# Mutating a helical minibinder against an Actinomycetes carrier domain

The surface covered by this binder is an acidic helix and its flanking loops on a carrier domain-containing protein from Actinomycetes. Among its carboxylates lies a nonpolar patch formed by an alanine, a leucine and a loop tryptophan.

Target sequence: MNATLDELCSILMELGARQDELTPGSRLRSGLGLDSTETAQLELEIEERLHTQVDLWDRHDYSLAELAELVDGEAETEDRDEHRATGGGTR

Starting binder, 63 residues: SLRRKADIISTPIDTLIDTGRRVIRAIRAGDEKSAETYIRVYEHIIRMLPKHINLYLADKAAQ

Computed backbone of the complex, before any changes:
């Protein structure tokens, strides 16, 4: 658990989720019932409140834990994006 | 039925239509807060559309 997960829970409660529905394993679509508009709203709130751009249009039914990892990974990508070697050294 | 390229374009458009209907419904109910919220969501989808359209067009141009 982390601050990202806590903020995601706050966002989801503003969307209408009950606090007791919000566990790390809860699925956005199948568990919480988000539709496409609510998913876009979630994407917007993540950008505004967590300052992170995520793309949730792949239809994957993220759990809260998976979403938090996605958000954290995007925030950290700036440091590690150039890790991939151009020549593929050890290939 | 899950063509990734069709989902990139058609799903955002379908979502815009649905979001616009939510704005109308909120206005008719006198719910200004929801109407303003859904307008912000509508604008967000509009902002992300060029990214998806550009990915689609770049992919087609590579044919």
């Amino acid at each position: 658990m982390n601050a990202t997960l806590d903020e995601l829970c706050s966002i989801l409660m503003e969307l209408g989720a009950r606090q007791d529905e919000l566990t790390p394993g809860s699925r956005l679509r199948s568990g919480l019932g988000l539709d496409s508009t609510e998913t876009a709203q979630l994407e917007l709130e993540i950008e505004e409140r967590l300052h992170t751009q995520v793309d949730l249009w792949d239809r994957h039914d993220y759990s809260l834990a998976e979403l938090a990892e996605l958000v954290d990974g995007e925030a950290e990508t700036e440091d590690r994006d150039e890790h991939r070697a151009t020549g593929g050294g050890t290939r | 039925s899950l063509r990734r390229k069709a989902d990139i374009i058609s799903t955002p458009i379908d979502t815009l239509i649905d979001t616009g209907r939510r704005v109308i419904r909120a206005i008719r109910a006198g719910d200004e807060k929801s109407a303003e919220t859904y307008i912000r969501v509508y604008e967000h989808i509009i902002r992300m559309l060029p990214k998806h359209i550009n990915l689609y067009l770049a992919d087609k141009a590579a044919q």

On the binder's first helix, T11, P12 and T15 rest against target W57, while D18, T19 and R22 gather around target D35 and T37. On the second, R40, V41, H44 and I45 cover the target helix from A40 to E48, and binder I45, M48 and H52 meet target W57.

All structures and outcomes here are computed rather than measured, so real binding may differ. Each design mutates the reference, meaning the best binder so far, and is compared with it. Residues belong to the binder unless marked as the target's.

## T37I + Y38S

T37I + Y38S is predicted to be deleterious. Both positions lie on the second helix, at the edge of the interface. Binder residue 37 only grazes target Q41, as either threonine or isoleucine, and serine gives up the light touch of Y38 on target T37 and Q41. Such faint contacts explain little, and the starting binder remains the reference.

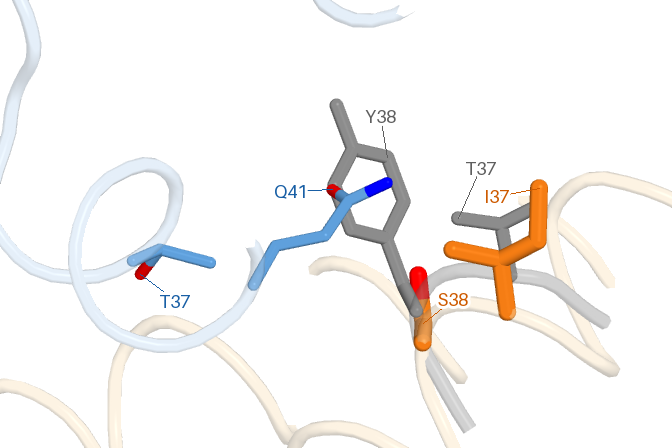
T37I + Y38S beside target T37 and Q41, with old side chains gray, new ones orange and target residues blue. In every panel, a dashed line is a polar contact in that particular model; the text counts only contacts that most of the models share.

## D7S + P50I

With D7S + P50I, the modelled interaction gets stronger, and this design becomes the reference. Neither position holds a lasting contact with the target, before or after. Elsewhere, M48 settles against target D55 and H52 hydrogen-bonds to it, while T15 leaves target W57. Removing a proline may regularize the second helix, and removing an aspartate may suit an acidic target, but their contributions cannot be separated.

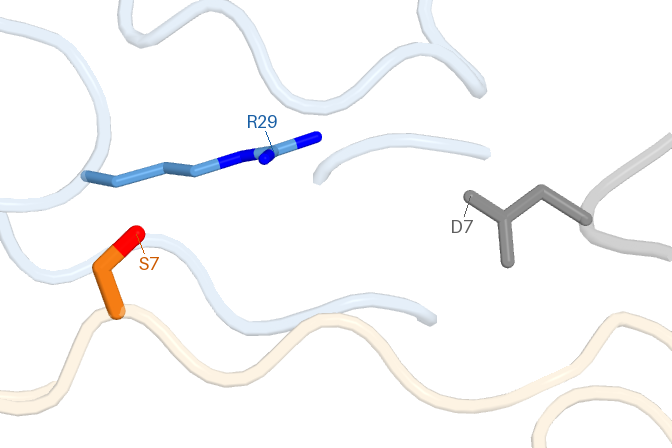
D7S near target R29, with the old binder superimposed on the new pose.

## R4K + V41I

R4K + V41I weakens the modelled interaction and is dropped. Residue 4, early in the first helix, stays clear of the target. On the second helix, V41 sits against target A40 and Q41, and isoleucine also reaches target T37. The binder shifts, bringing Y38 against target T37 and K51 against target Q53. The extra methyl group may displace a close fit despite adding contacts.

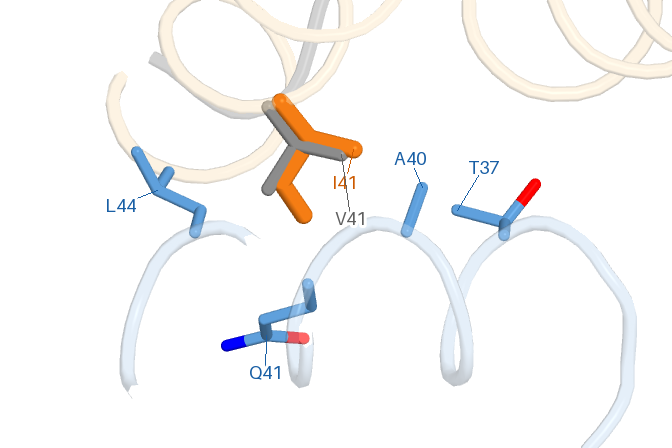
V41I among target T37, A40, Q41 and L44.

## L2F + R22V

The pair L2F + R22V is predicted to be deleterious, so the reference stands. Phenylalanine loses the contact that L2 makes with target L32 and G33. Farther along the first helix, valine keeps neither the salt bridge from R22 to target D35 nor its packing against target T37. The hydrogen bond from D18 to target T37 also disappears. Either mutation could account for the decline.

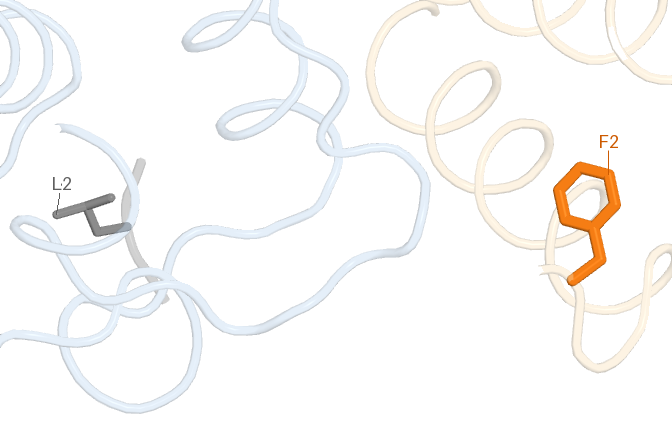
L2F, with the old binder overlaid on the new pose and no target residue near enough to show.

## I45N + M48E

The modelled interaction gets much weaker with I45N + M48E, which is discarded. In the reference, these second-helix residues cover target W57, with I45 also against target A40 and M48 against target D55. The mutant cannot be placed reliably on the target. Polar groups probably make poor cover for this patch, and glutamate may also repel the nearby carboxylates.

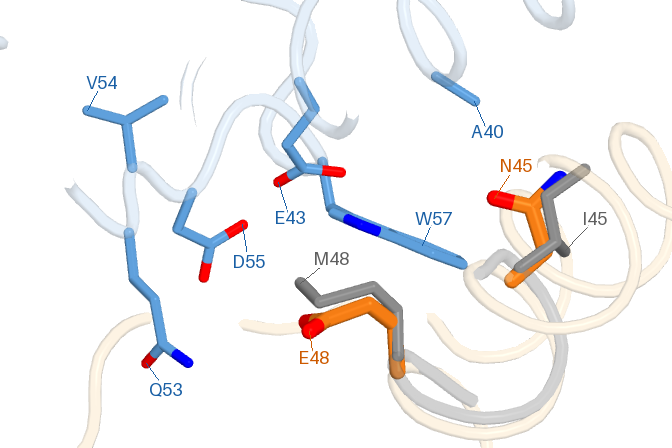
I45N + M48E with target A40, E43, D55 and W57.

## K51I + H52I

K51I + H52I is predicted to be deleterious and is not kept. Late in the second helix, K51 brushes target Q53, while H52 hydrogen-bonds to target D55 and leans on target W57. Neither isoleucine engages the target. The pose moves, restoring T15 to target W57 but separating M48 from target D55. This loop plausibly prefers a hydrogen-bond donor, which an isoleucine side chain lacks.

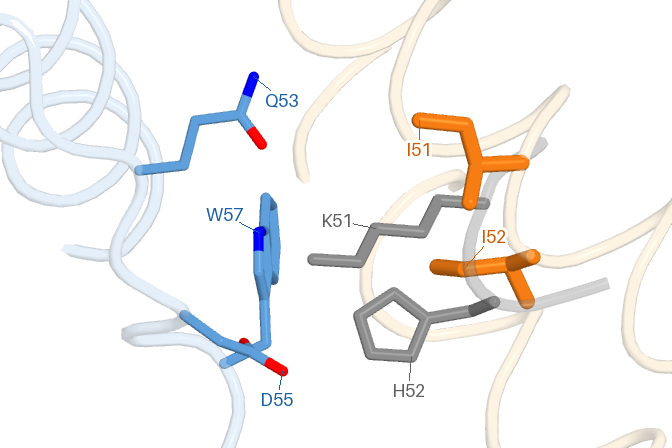
K51I + H52I beside target Q53, D55 and W57.

## R22H + L49F

R22H + L49F makes the modelled interaction weaker, leaving the reference in place. Histidine retains the packing of R22 against target T37 but loses the salt bridge to target D35, as might be expected of a shorter, mostly uncharged side chain. Residue 49 skims target W57 in either form. The binder also moves, and R47 loses its salt bridge to target E47, so the cost may be spread across both helices.

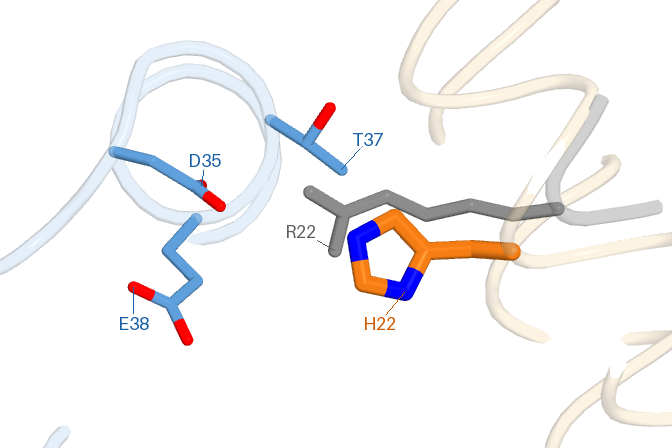
R22H near target D35, T37 and E38.

## L2G + H52N

Combining L2G + H52N is predicted to be deleterious, and neither mutation is retained. Glycine has no side chain to lay against target L32 and G33, and asparagine loses the histidine's hold on target D55 and W57. In the altered pose, T15 meets target W57 and Y38 meets target T37, while M48 leaves target D55. The gains apparently do not offset the losses.

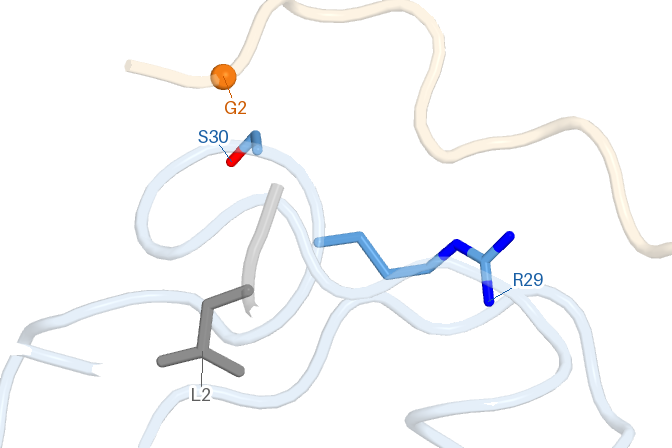
L2G near target R29 and S30, with the old binder aligned to the new pose.

## H44Q + R47N

With H44Q + R47N, the modelled interaction gets far weaker, and the reference is unchanged. Midway along the second helix, H44 fits against target A40, E43 and L44 and hydrogen-bonds to that glutamate. Glutamine makes only glancing contact there, suggesting that a flexible amide cannot replace the ring. Asparagine at 47 also removes the salt bridge to target E47.

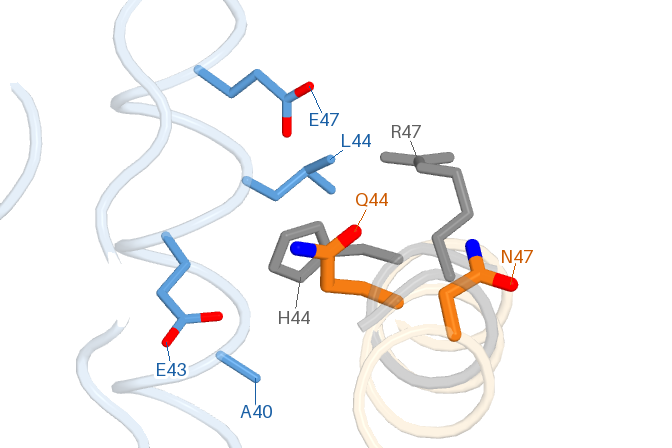
H44Q + R47N facing target A40, E43, L44 and E47.

## H44N + R47F

H44N + R47F is predicted to be strongly deleterious and is set aside. Asparagine scarcely reaches target A40, E43 and L44, and the histidine's hydrogen bond is gone. Phenylalanine cannot pair with target E47 as arginine does, and the binder changes position. Again, the effects at 44 and 47 are entangled.

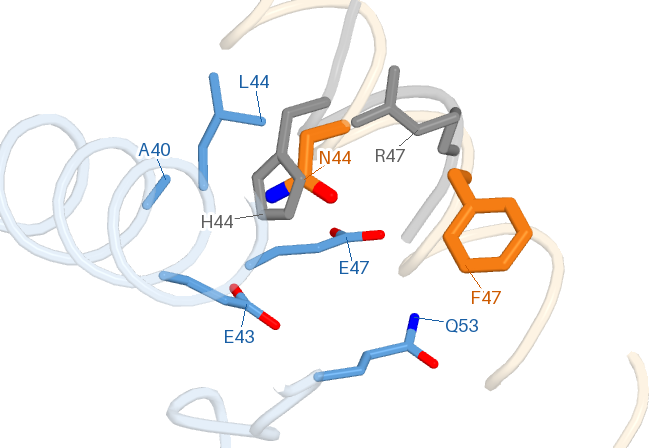
H44N + R47F with target A40, E43, L44, E47 and Q53.

## A6D + R47F

A6D + R47F is predicted to be neutral, so the reference stays. On the first helix, aspartate loses the marginal contact of A6 with target R29. Phenylalanine again removes the salt bridge to target E47, this time with no clear net cost. Unless A6D compensates, this points to the loss of H44 as the main problem in the preceding two designs.

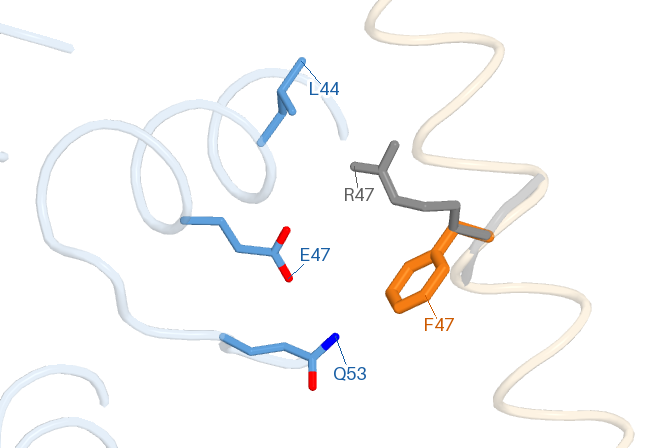
R47F beside target L44, E47 and Q53.

## R3A + I45S

R3A + I45S greatly weakens the modelled interaction and is not carried forward. Near the binder's N-terminus, R3 has only a tenuous contact with target L32 and G33, which alanine loses. Serine at 45 no longer reaches target W57 and just grazes target A40. Lost hydrophobic bulk is the likelier cause, consistent with I45N + M48E, though removing a positive charge may contribute.

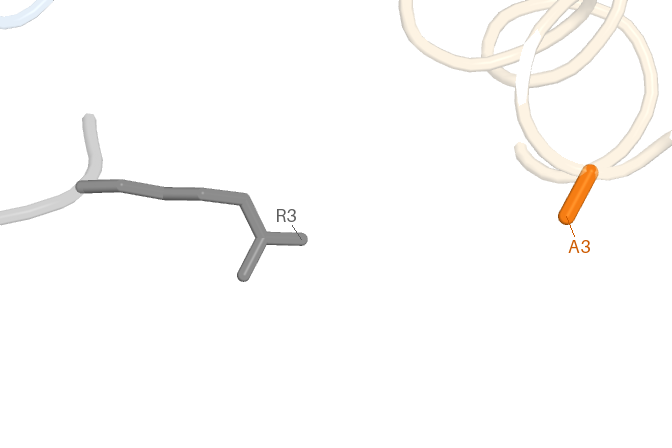
R3A, with the old binder overlaid on the new pose and no target residue within drawing range.

## L49W + H52R

L49W + H52R is predicted to be beneficial and joins D7S + P50I in the reference. Arginine stays against target W57 and replaces the histidine's hydrogen bond to target D55 with a salt bridge. Tryptophan at 49 has no persistent contact, whereas leucine brushes target W57, and M48 moves from target W57 to target Q53. Charge pairing is a plausible explanation, although an indirect effect of W49 cannot be excluded.

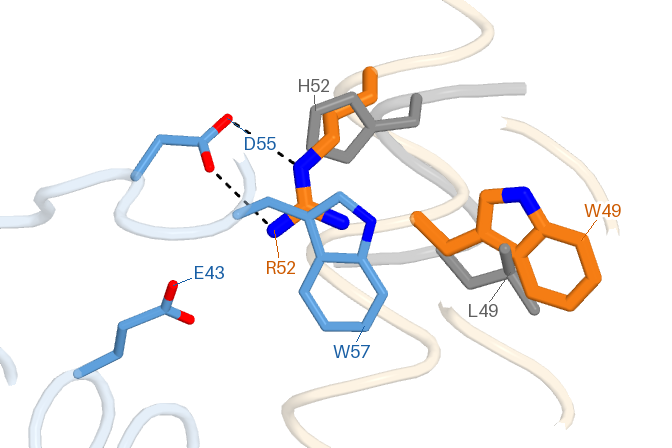
L49W + H52R near target E43, D55 and W57.

## S7D + P12I

The modelled interaction becomes much weaker with S7D + P12I, and these first-helix mutations are dropped. Residue 7 remains off the interface, and isoleucine lies against target W57 as proline does. R40 gains a salt bridge to target E45, while R47 loses its bridge to target E47 and M48 leaves target D55. The local contacts do not explain so large a decline, though restoring a negative charge may be unfavorable.

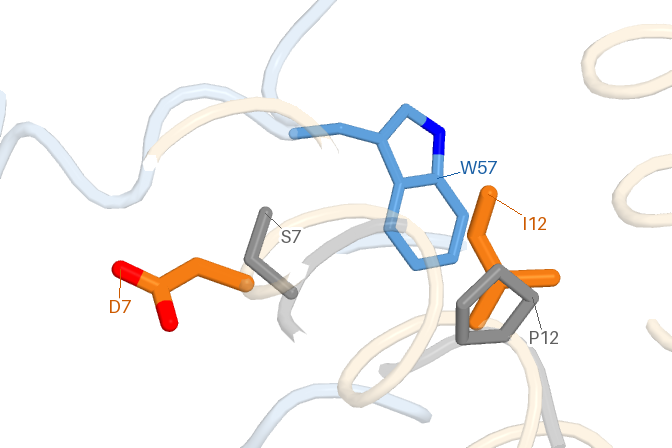
S7D + P12I with target W57.

## P12I + M48Q

P12I + M48Q is predicted to be deleterious, and the reference holds. Isoleucine again preserves contact with target W57. Glutamine trades the methionine's packing against target Q53 and D55 for fleeting contact with target E43, E47 and W57, perhaps because an amide is harder to bury. As before, R40 gains a salt bridge to target E45 and R47 loses its bridge to target E47.

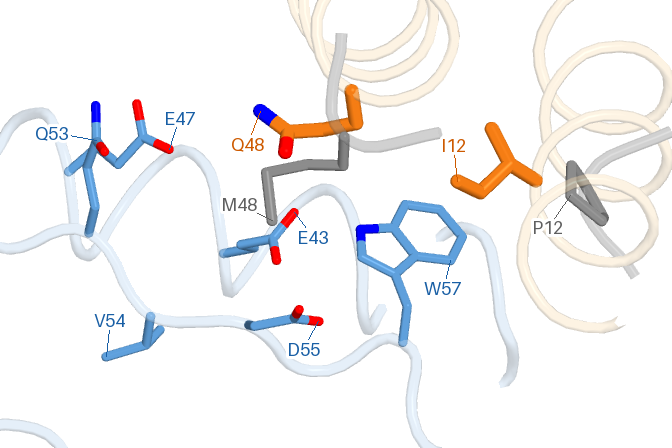
P12I + M48Q among target E43, E47, Q53, D55 and W57.

## T15I + Y38Q

With T15I + Y38Q, the modelled interaction gets far weaker, so the design is discarded. On the first helix, T15 hydrogen-bonds to target S36 and nestles among target S36, T37 and W57. Isoleucine lacks the hydroxyl and touches only the serine. Q38 gains a hydrogen bond to target Q41, and W49 reaches target W57, but these apparently cannot make up for the threonine's fit.

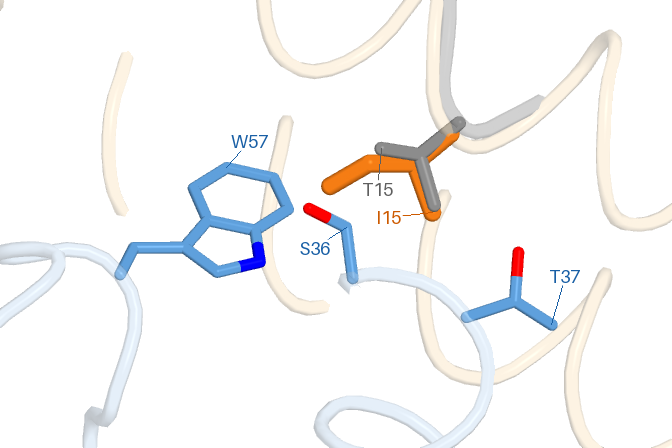
T15I beside target S36, T37 and W57.

## T11V + R47Y

T11V + R47Y is predicted to be deleterious and is not adopted. Valine, similar in shape to threonine, stays against target W57. Tyrosine exchanges the salt bridge to target E47 for a hydrogen bond to target Q53. Since A6D + R47F tolerates losing that bridge, the cost may lie in the missing T11 hydroxyl or in the tyrosine itself, and the contacts do not settle which.

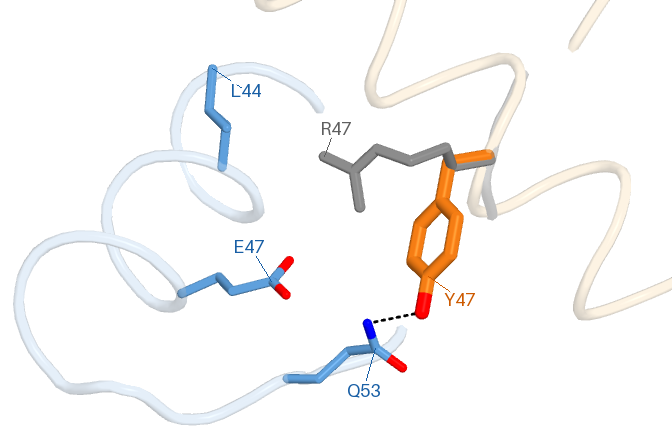
R47Y near target L44, E47 and Q53.

## P12I + R52Y

P12I + R52Y strengthens the modelled interaction and becomes the reference. I12 keeps contact with target W57. Tyrosine gives up the arginine's salt bridge and its contact with target W57, instead lying against target D55 and hydrogen-bonding to it. K51 leaves target Q53 to form a salt bridge with target D55, M48 returns from target Q53 to W57, and R40 pairs with target E45. Because P12I also appears in designs that fare worse, the gain may depend on this rearrangement around the loop.

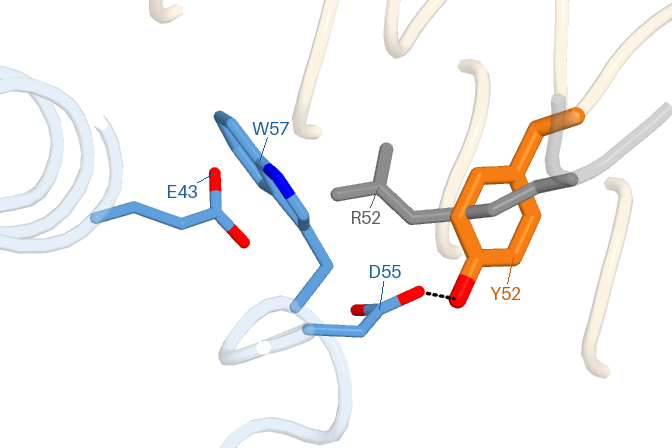
R52Y with target E43, D55 and W57.

## K51Y + Y52N

K51Y + Y52N is predicted to be strongly deleterious and is not kept. Tyrosine at 51 loses the salt bridge and only skims target Q53 and D55. Asparagine at 52 still hydrogen-bonds to target D55 but no longer packs against it, and T11 loses target W57. A hydrogen bond alone seems insufficient to replace the combination of charge and packing.

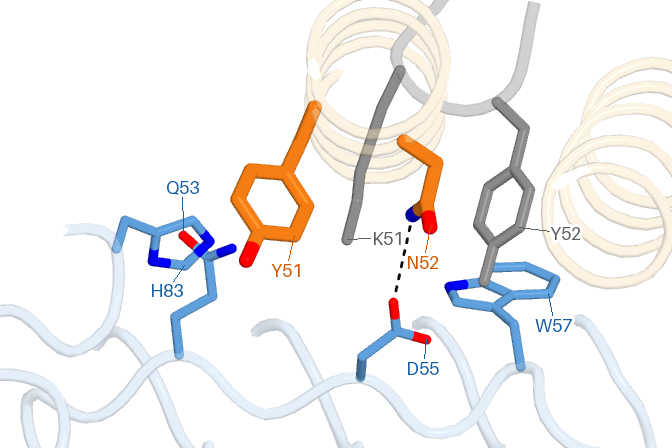
K51Y + Y52N beside target Q53, D55, W57 and H83.

## D7S + P12I + L49W + P50I + H52Y

The best design overall carries D7S + P12I + L49W + P50I + H52Y. Its modelled interaction is much stronger than that of the starting binder, and its interface is predicted with confidence.

Final sequence: SLRRKASIISTIIDTLIDTGRRVIRAIRAGDEKSAETYIRVYEHIIRMWIKYINLYLADKAAQ

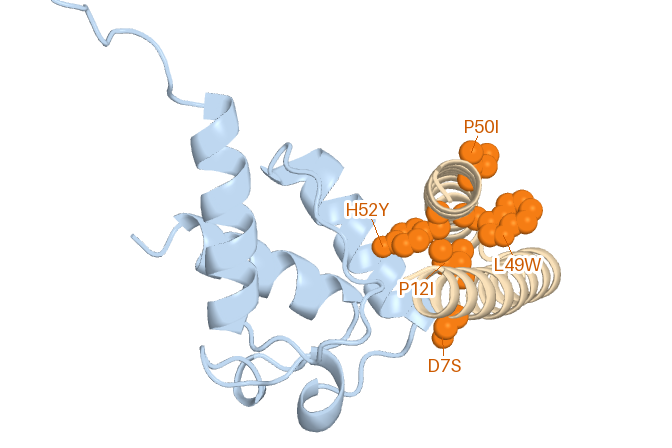
The whole final complex, with the target pale blue, the binder pale orange and side chains that differ from the start as orange spheres.

## What this target wants from a binder

The predictions favor nonpolar cover for target W57 and A40, supplied by I12, V41, I45 and M48, with T11 alongside. They also favor residues that combine packing with polar bonding: threonine at 15 by target S36, arginine at 22 by target D35, and histidine at 44 by target E43. D18 and T19 hydrogen-bond to target T37, and R40 pairs with target E45 and E48, but these binder positions are untested.

At target D55, the preferred arrangement is a large hydrogen-bond donor at 52 with a positive charge available, either from arginine itself or from K51 beside tyrosine. S7, W49 and I50 accompany predicted gains without lasting contacts in the final complex.

The predictions argue against small polar residues at 45, amides at 44, 48 or 52, glutamate at 48, isoleucine at 15, 41 or 52, and aspartate at 7. Because every design changes two positions together, each of these preferences remains an inference.